The starting design is a nanobody of 112 residues that sits against a mostly helical patch of its target, thermonuclease. Every structure and outcome here comes from computer prediction, and none has been tested at the bench.

Target sequence: MVKLYNYKAKVTKVIDGDTIDCDIDLGFNVHIFERFRLDGIDTPELTGADKEKGKEAKNIVTKELLNKEIAIETDKPLKTDKYGRWVATVYLDGVNYNETLLERGLAKKYGS

Starting nanobody: EVQLVESGGGLVQAGGSLRLSCVASGIILSRYDVAWYRQPPGNERDWVATILPKIPVYADSVKGRFTVSRDNAKNTLYLQMNSLEPEDTATYYCWDRGRQIWGQGTLVTVSS

Modelled complex:
Amino acid sequence: MVKLYNYKAKVTKVIDGDTIDCDIDLGFNVHIFERFRLDGIDTPELTGADKEKGKEAKNIVTKELLNKEIAIETDKPLKTDKYGRWVATVYLDGVNYNETLLERGLAKKYGS
Amino acid sequence: EVQLVESGGGLVQAGGSLRLSCVASGIILSRYDVAWYRQPPGNERDWVATILPKIPVYADSVKGRFTVSRDNAKNTLYLQMNSLEPEDTATYYCWDRGRQIWGQGTLVTVSS
């Protein structure tokens, strides 16, 4: 059974705790390279008063995701934020990684 | 009540080693990512290291010199600091991200 709006991807770069670059496998030997924001969550910023917590979050996400194979789930239709960045839910080993970051206190719910 | 109590700080000569302890009460440390931060005199708190369930993560400035570990039976987090430099002088805090709780800190002074 093919699951729609779910893609295998490899994380090629971690920009910050909630933003990653991916090599996305679309099948048929077709790959695209896109930057995703993790939907529904915010990690601390890499600048300003919370920069050290932001560095911690980035380094943790880097250790856990960089060069790893993940699944990306997008909405129908494909959703962007107000800056035109794609948003997605990331699954690592079948576990919703966006929710894992919330549960561990590395991120807050978006808009909180 | 949740408390984190750091100990093991003191005066050490450059090139020396020191081991810090953080004893937790009111929580089980193994359930959460727990971090070490440090505050050099006159500066903001800098991230040092975080222990994840299987793999620690370190700030660039301490990689190869510092090792974080956890003893679950004693509910204690450790920071082993080797090859200490005067720039490592700071008050060292452990931090529970999930509850946003800091310990009281333990002072490490590294003399040249």
């Amino acid at each position: 059974m093919v699951k729609l709006y779910n893609y295998k991807a490899k994380v090629t770069k971690v920009i910050d705790g909630d933003t990653i670059d991916c090599d996305i496998d679309l099948g048929f030997n077709v790959h695209i390279f896109e930057r995703f924001r993790l939907d529904g969550i915010d990690t601390p910023e890499l600048t300003g008063a919370d920069k050290e917590k932001g560095k911690e979050a980035k380094n943790i996400v880097t250790k856990e995701l960089l060069n790893k194979e993940i699944a990306i789930e997008t909405d129908k239709p494909l959703k962007t934020d107000k800056y035109g960045r794609w948003v997605a839910t990331v699954y690592l080993d079948g576990v919703n990684y966006n929710e894992t970051l919330l549960e561990r206190g590395l991120a807050k719910k978006y808009g909180s | 009540e949740v408390q984190l109590v750091e100990s093991g700080g003191g005066l050490v000569q450059a090139g020396g080693s020191l081991r810090l302890s953080c004893v937790a009460s009111g929580i089980i440390l193994s359930r959460y990512d727990v971090a070490w931060y440090r505050q050099p005199p006159g500066n903001e708190r800098d991230w040092v290291a975080t222990i994840l369930p299987k793999i620690p993560v370190y700030a660039d400035s301490v990689k190869g010199r510092f090792t974080v570990s956890r003893d679950n039976a004693k509910n204690t987090l450790y920071l082993q600091m080797n090859s200490l430099e005067p720039e490592d002088t700071a008050t060292y805090y452990c931090w529970d991200r999930g509850r946003q709780i800091w310990g009281q800190g333990t002072l490490v002074t590294v003399s040249s």

Numbering runs sequentially along each chain, without an antibody scheme. Target Glu56 lies at the centre of the interface, forming hydrogen bonds with the nanobody's Tyr37 and Thr50 and a salt bridge with its Arg97. A second salt bridge joins nanobody Asp33 to target Arg104. From CDR2, Leu52, Ile55 and Val57 cover target Asn59, Ile60, Lys63 and Glu64. Framework Trp47 lies along the same helix, and Trp95 in CDR3 rests against target Lys53.

Each replacement is made in the best nanobody so far, called the reference, and the resulting design is compared with it.

## Design 1: Arg97→Ile

Besides pairing with target Glu56, the nanobody's Arg97 leans on target Gly105 and Leu106. What does Arg97→Ile do?

Prediction: The design ranks far lower and has no reliable placement on the target. Isoleucine cannot hydrogen-bond through its side chain, so the glutamate probably loses an important partner.

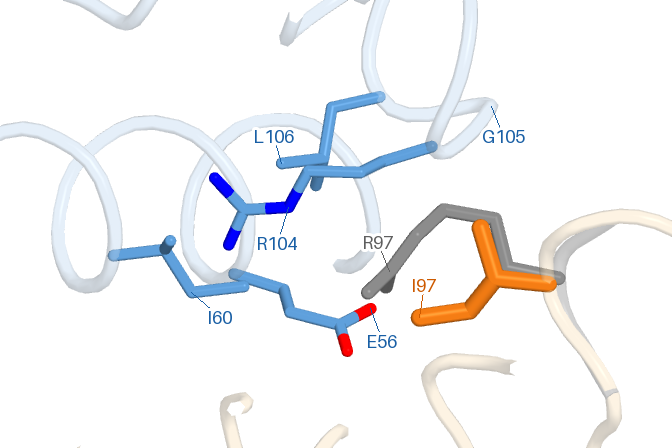
Arg97→Ile overlaid on the reference pose, with the old side chain gray, the new one orange, and target Glu56, Ile60, Arg104, Gly105 and Leu106 blue. The close-ups each come from a single predicted structure, whose polar contacts are dashed; the text goes by what most predictions agree on, which may be fewer bonds.

## Design 2: Gly98→Pro

Next door in CDR3, Gly98 makes no consistent contact with the target. Can Gly98→Pro matter?

Prediction: Yes, it ranks higher and becomes the reference. Proline only grazes target Arg104, so the gain may come from stiffening the loop in a useful shape.

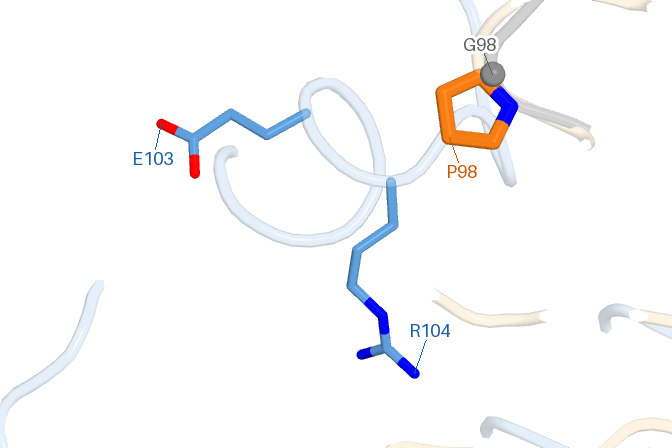
Gly98→Pro beside target Glu103 and Arg104.

## Design 3: Val57→His

The nanobody's Val57 rests on target Ile60 and Lys63. How does Val57→His fare?

Prediction: Predicted affinity is much lower, and no dependable pose emerges. A larger, more polar ring probably fits poorly against the isoleucine and the lysine's hydrocarbon stem.

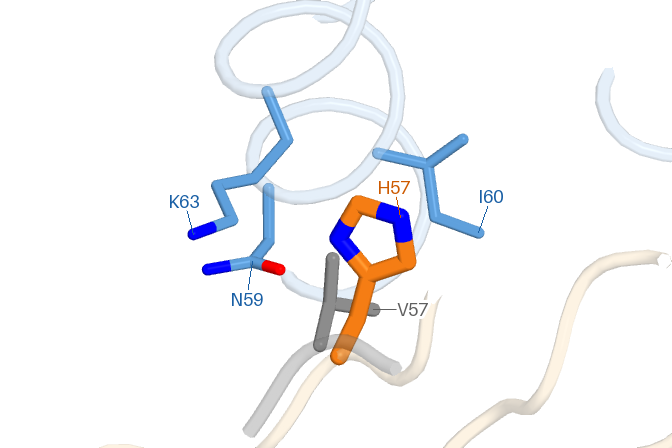
Val57→His with target Asn59, Ile60 and Lys63.

## Design 4: Val57→Ile and Tyr58→Asp

While Val57 covers target Ile60 and Lys63, its neighbour Tyr58 just brushes target Asn59. What follows from Val57→Ile with Tyr58→Asp?

Prediction: The ranking is about level, and the reference stays. Ile57 keeps both contacts and adds target Asn59, Asp58 has no stable partner, and nanobody Thr50 leaves target Ile60. Another branched hydrophobic residue seems acceptable at 57.

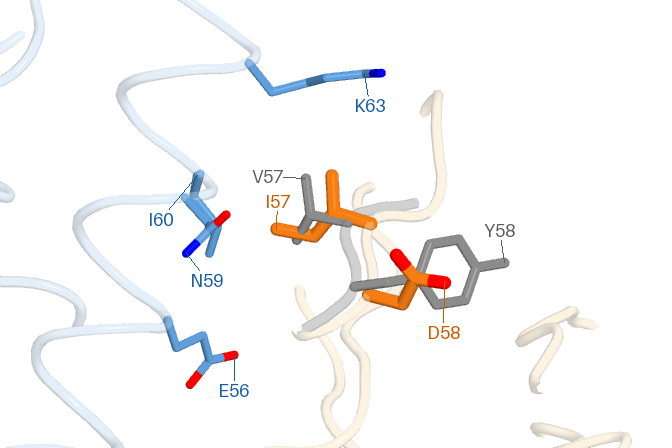
Val57→Ile and Tyr58→Asp near target Glu56, Asn59, Ile60 and Lys63.

## Design 5: Ala35→Arg and Trp95→Gln

Nanobody Ala35 just reaches target Glu56, and Trp95 lies against target Lys53. Where do Ala35→Arg and Trp95→Gln leave the design?

Prediction: It ranks far lower, with its position uncertain. Arginine may crowd the centre, or the missing aromatic surface may be costly; the pair cannot tell us which.

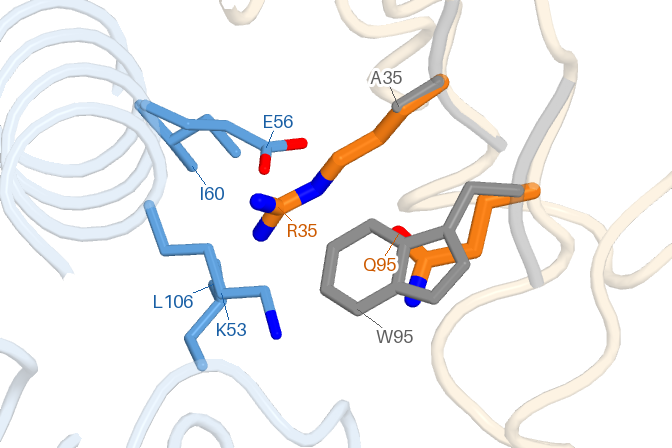
Ala35→Arg and Trp95→Gln overlaid on the reference pose, near target Lys53 and Glu56.

## Design 6: Asp33→Asn and Leu52→Ile

Nanobody Asp33 pairs with target Arg104, while Leu52 contacts target Ile60 and Glu64. What about Asp33→Asn with Leu52→Ile?

Prediction: Expected affinity is much lower, and the complex cannot be modelled confidently. Both replacements preserve size, so the lost charge or the altered branching is the likely cause.

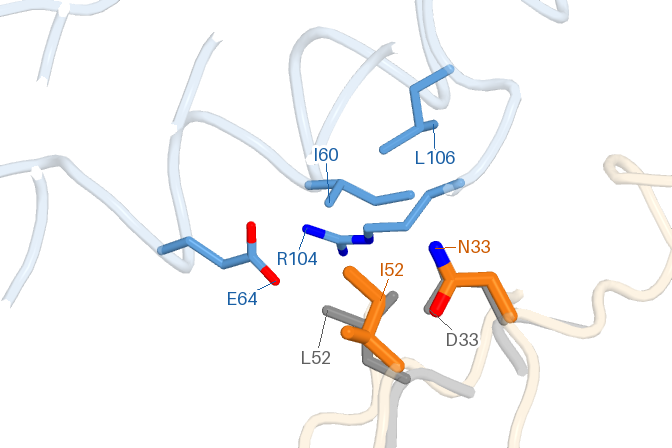
Asp33→Asn and Leu52→Ile overlaid on the reference pose, with target Ile60, Glu64 and Arg104.

## Design 7: Leu52→Tyr

Suppose only Leu52, the nanobody's contact with target Ile60 and Glu64, changes. How does Leu52→Tyr compare?

Prediction: It ranks lower. Tyrosine gives up both contacts and lies against target Arg104, which suggests that the ring does not fit where leucine sits.

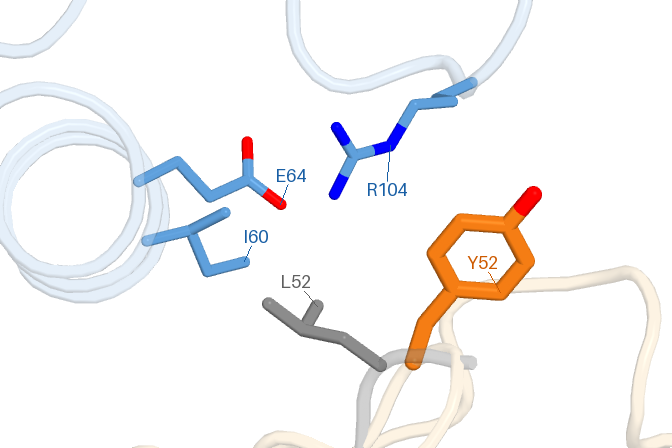
Leu52→Tyr among target Ile60, Glu64 and Arg104.

## Design 8: Val57→Ile and Gln100→Trp

Nanobody Val57 sits on target Ile60 and Lys63, and Gln100 skims target Lys53. What comes of Val57→Ile with Gln100→Trp?

Prediction: This pair ranks far lower. Ile57 again adds target Asn59, Trp100 still only skims the lysine, and framework Asp46 stops packing against target Glu52. Since design 4 tolerates Ile57, suspicion falls on the tryptophan, though the contacts hardly explain so large a drop.

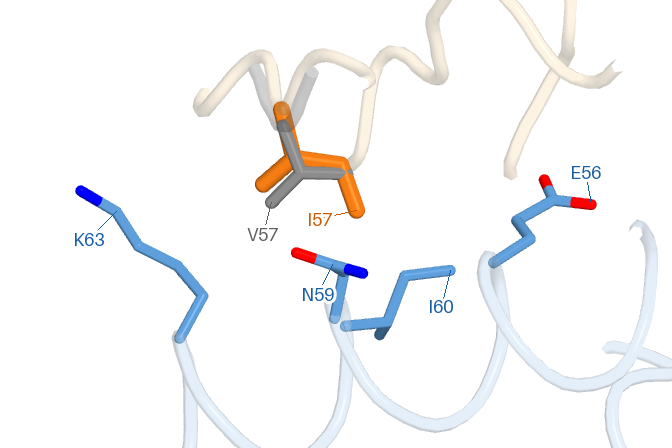
Val57→Ile with target Glu56, Asn59, Ile60 and Lys63.

## Design 9: Thr50→Ile and Pro98→Ile

The nanobody's Thr50 hydrogen-bonds to target Glu56 and touches target Ile60, while Pro98 grazes target Arg104. What happens with Thr50→Ile and Pro98→Ile?

Prediction: Modelled affinity is much lower, without a trustworthy pose. One replacement removes a hydroxyl from the central glutamate and the other probably loosens CDR3; either could be responsible.

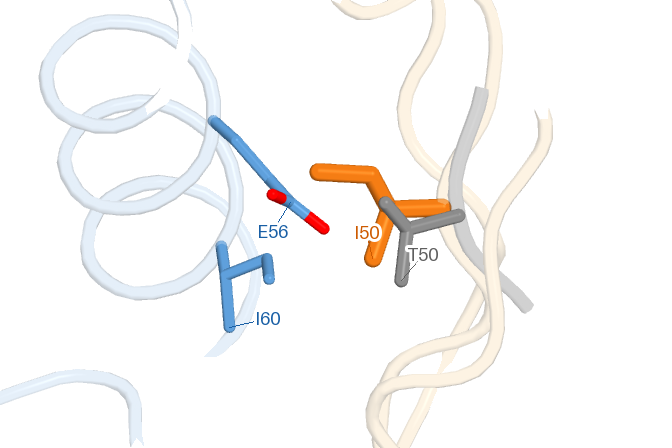
Thr50→Ile overlaid on the reference pose, beside target Glu56 and Ile60.

## Design 10: Ala35→Asn

Ala35 in CDR1 makes only slight contact with target Glu56. What would you expect of Ala35→Asn?

Prediction: The design ranks far lower. Asparagine engages the glutamate no more than alanine does, and nanobody Tyr37 loses its packing there. The added bulk may disturb the groups around that charge.

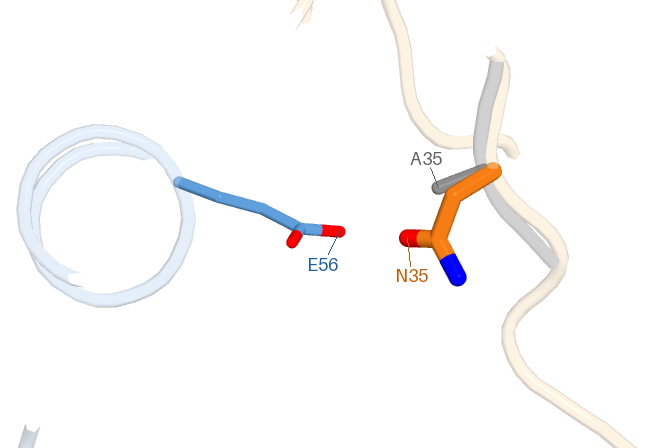
Ala35→Asn next to target Glu56.

## Design 11: Asp33→Gly and Leu52→Lys

Return to nanobody Asp33, paired with target Arg104, and Leu52, set against target Ile60 and Glu64. How do Asp33→Gly and Leu52→Lys perform?

Prediction: Together they rank far lower and yield no convincing arrangement. Lysine could in principle pair with target Glu64, but that apparently cannot offset removing a salt bridge and a hydrophobic contact.

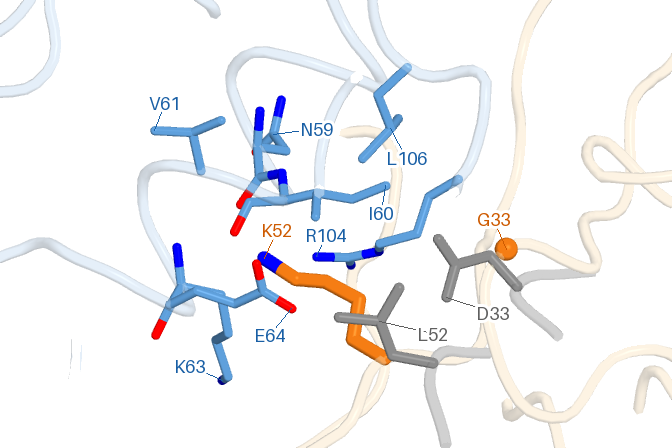
Asp33→Gly and Leu52→Lys overlaid on the reference pose, with target Ile60, Lys63, Glu64 and Arg104.

## Design 12: Arg97→Tyr

Nanobody Arg97 spans target Glu56, Gly105 and Leu106. What is the effect of Arg97→Tyr?

Prediction: Computed affinity is much lower, and the placement is unreliable. Tyrosine can donate a hydrogen bond, but its long, rigid side chain may hold the hydroxyl away from the glutamate.

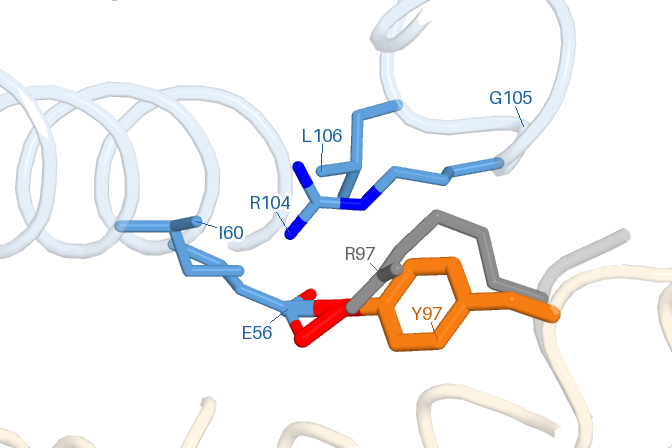
Arg97→Tyr with target Glu56, Gly105 and Leu106.

## Design 13: Asp33→Pro

Asp33 links CDR1 to target Arg104 through a salt bridge. What does Asp33→Pro do by itself?

Prediction: It ranks far lower, with no settled pose. Proline removes the charge and restricts the backbone, and both may contribute.

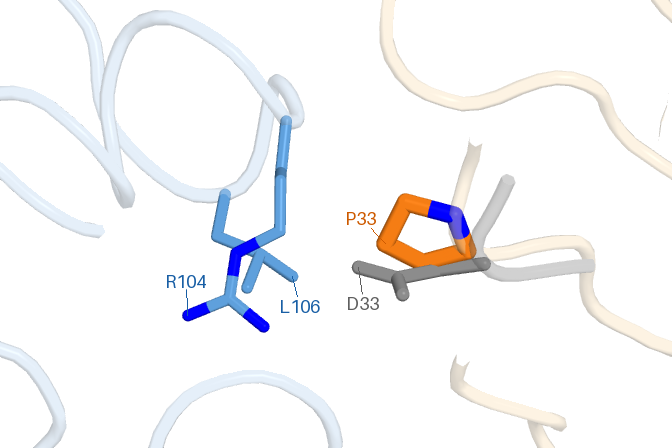
Asp33→Pro beside target Arg104 and Leu106.

## Design 14: Lys54→Asp

Lys54 in CDR2 has no regular partner on the target. Does the charge reversal Lys54→Asp register?

Prediction: It does: predicted affinity is higher, and Asp54 joins Pro98 in the reference. The aspartate has no regular partner either. Elsewhere, nanobody Asp33 gains packing against target Arg104, while Leu52 loses target Glu64 and Val57 loses target Ile60. The contacts offer no clear explanation, though longer-range electrostatics or a loop shift is plausible.

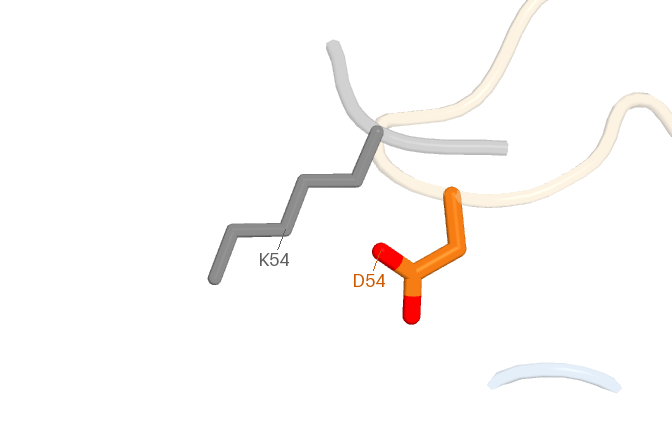
Lys54→Asp, with no target residue near enough to draw.

## Design 15: Pro53→Met and Arg97→Lys

Nanobody Pro53 makes no lasting target contact, whereas Arg97 pairs with target Glu56 and touches target Gly105 and Leu106. How do Pro53→Met and Arg97→Lys fare?

Prediction: The design ranks far lower and cannot be placed with confidence. Positive charge alone may be insufficient at 97, although losing the proline could also reshape CDR2.

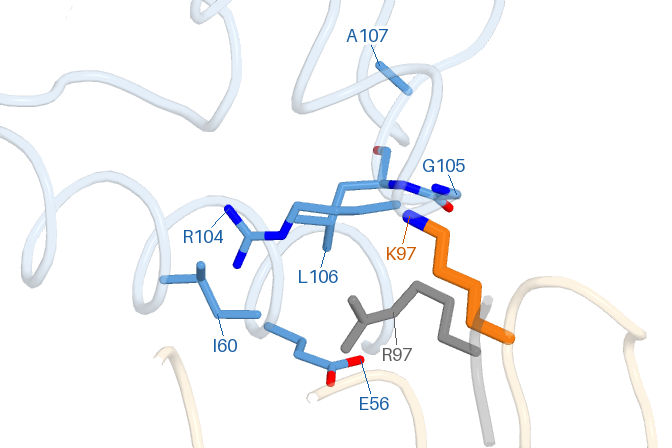
Arg97→Lys overlaid on the reference pose, near target Glu56, Gly105 and Leu106.

## Design 16: Leu52→Ala

The nanobody's Leu52 now rests on target Ile60 and Lys63. What does Leu52→Ala change?

Prediction: Expected affinity is lower. Alanine reaches only target Ile60. Nanobody Val57 regains that residue too, but Asp33 loses its packing on target Arg104. With tyrosine also ranking lower, leucine's intermediate size seems to suit this spot.

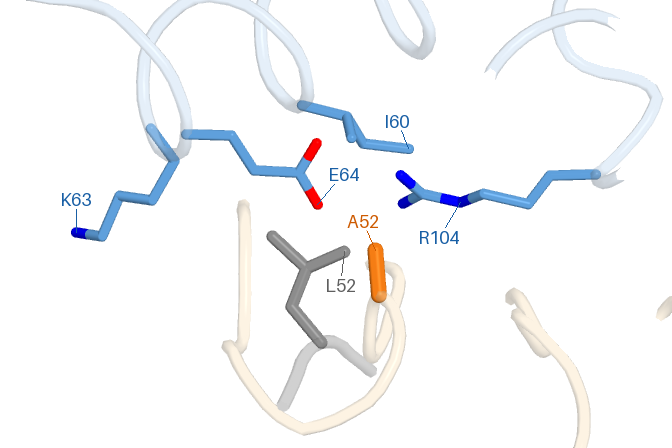
Leu52→Ala with target Ile60, Lys63, Glu64 and Arg104.

## Design 17: Asp33→Leu

Nanobody Asp33 now lies against target Arg104 as well as pairing with its charge. Where does Asp33→Leu rank?

Prediction: Far lower, and no credible pose appears. Leucine has a roughly similar shape but no charge, which points to the salt bridge as the important feature.

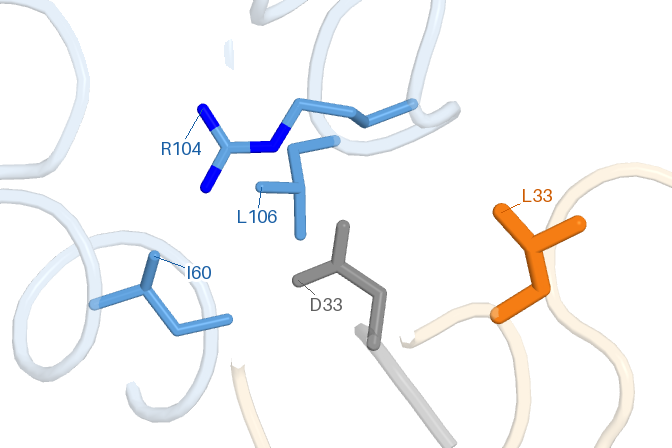
Asp33→Leu near target Ile60, Arg104 and Leu106.

## Design 18: Ile55→Gln and Arg97→His

Nanobody Ile55 now only brushes target Lys63, while Arg97 holds its salt bridge to target Glu56 and touches target Gly105 and Leu106. What about Ile55→Gln with Arg97→His?

Prediction: This design ranks far higher and becomes the reference. His97 hydrogen-bonds to target Glu56 and the backbone of target Gly105, and nestles against target Glu56 and Leu106. Gln55 still just brushes the lysine. Nanobody Gln100 gains its own hydrogen bond to that glycine's backbone, and Tyr37 gains target Lys53, although Thr50 loses packing on target Glu56 and Ile60. The compact histidine ring plausibly links helix and loop while letting CDR3 draw closer, but neither replacement is tested alone.

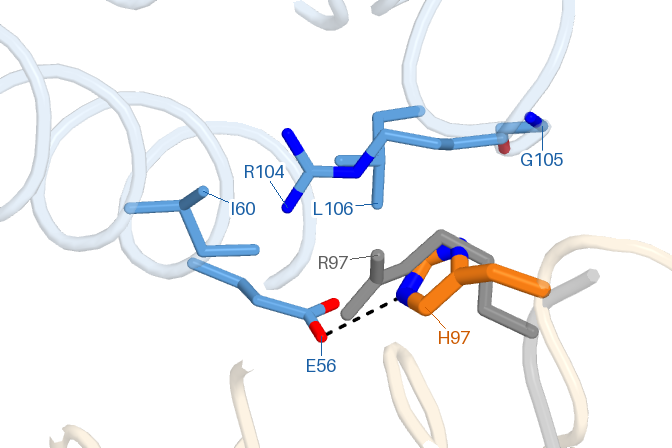
Arg97→His with target Glu56, Ile60, Arg104, Gly105 and Leu106.

## Design 19: Asp33→Pro and Ala35→Thr

Nanobody Asp33 pairs with target Arg104 and also touches target Leu106, while Ala35 just reaches target Glu56. What results from Asp33→Pro with Ala35→Thr?

Prediction: Modelled affinity is much lower. Thr35 gains packing and a hydrogen bond with the glutamate, and Pro33 keeps both contacts but loses the salt bridge. Nanobody His97 and Gln100 both lose their bonds to target Gly105, and among other shifts Asp54 comes near the like charge of target Glu64. One new hydrogen bond apparently cannot repay these losses. Design 13 makes proline a suspect, without clearing threonine.

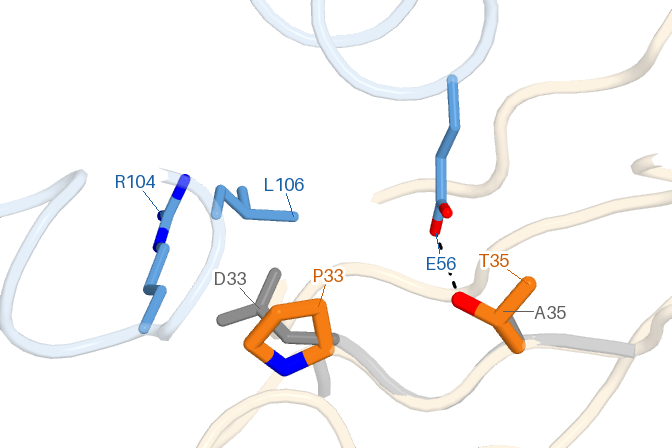
Asp33→Pro and Ala35→Thr with target Glu56, Arg104 and Leu106.

## What the target wants

The best overall is design 18, which carries Lys54→Asp, Ile55→Gln, Arg97→His and Gly98→Pro. It ranks far higher than the start, and its interface is confidently predicted.

Final nanobody: EVQLVESGGGLVQAGGSLRLSCVASGIILSRYDVAWYRQPPGNERDWVATILPDQPVYADSVKGRFTVSRDNAKNTLYLQMNSLEPEDTATYYCWDHPRQIWGQGTLVTVSS

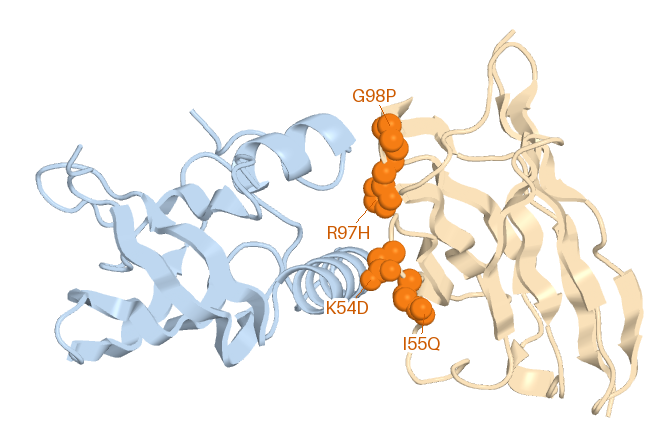
The final complex, with the target pale blue, the nanobody pale orange and the side chains that differ from the start as orange spheres.

The predictions favor a binder that surrounds target Glu56 with well-placed hydrogen-bond donors, here Tyr37, Thr50 and His97, and holds the backbone of target Gly105 through His97 and Gln100. They also favor aspartate at binder position 33, opposite target Arg104: every design without it ranks far lower.

Along the target helix, they favor hydrophobic cover, with leucine at binder position 52 and valine, or perhaps isoleucine, at 57. Framework Trp47 adds broad contact but is never varied. At the margins, proline at 98 and aspartate at 54 each raise predicted affinity despite little or no direct contact.

The binder replacements to avoid are isoleucine or tyrosine at 97, histidine at 57, and tyrosine or alanine at 52. Enlarging Ala35 also looks unfavorable, though only asparagine is tested alone, and tryptophan at 100 is suspect on the evidence of one paired design.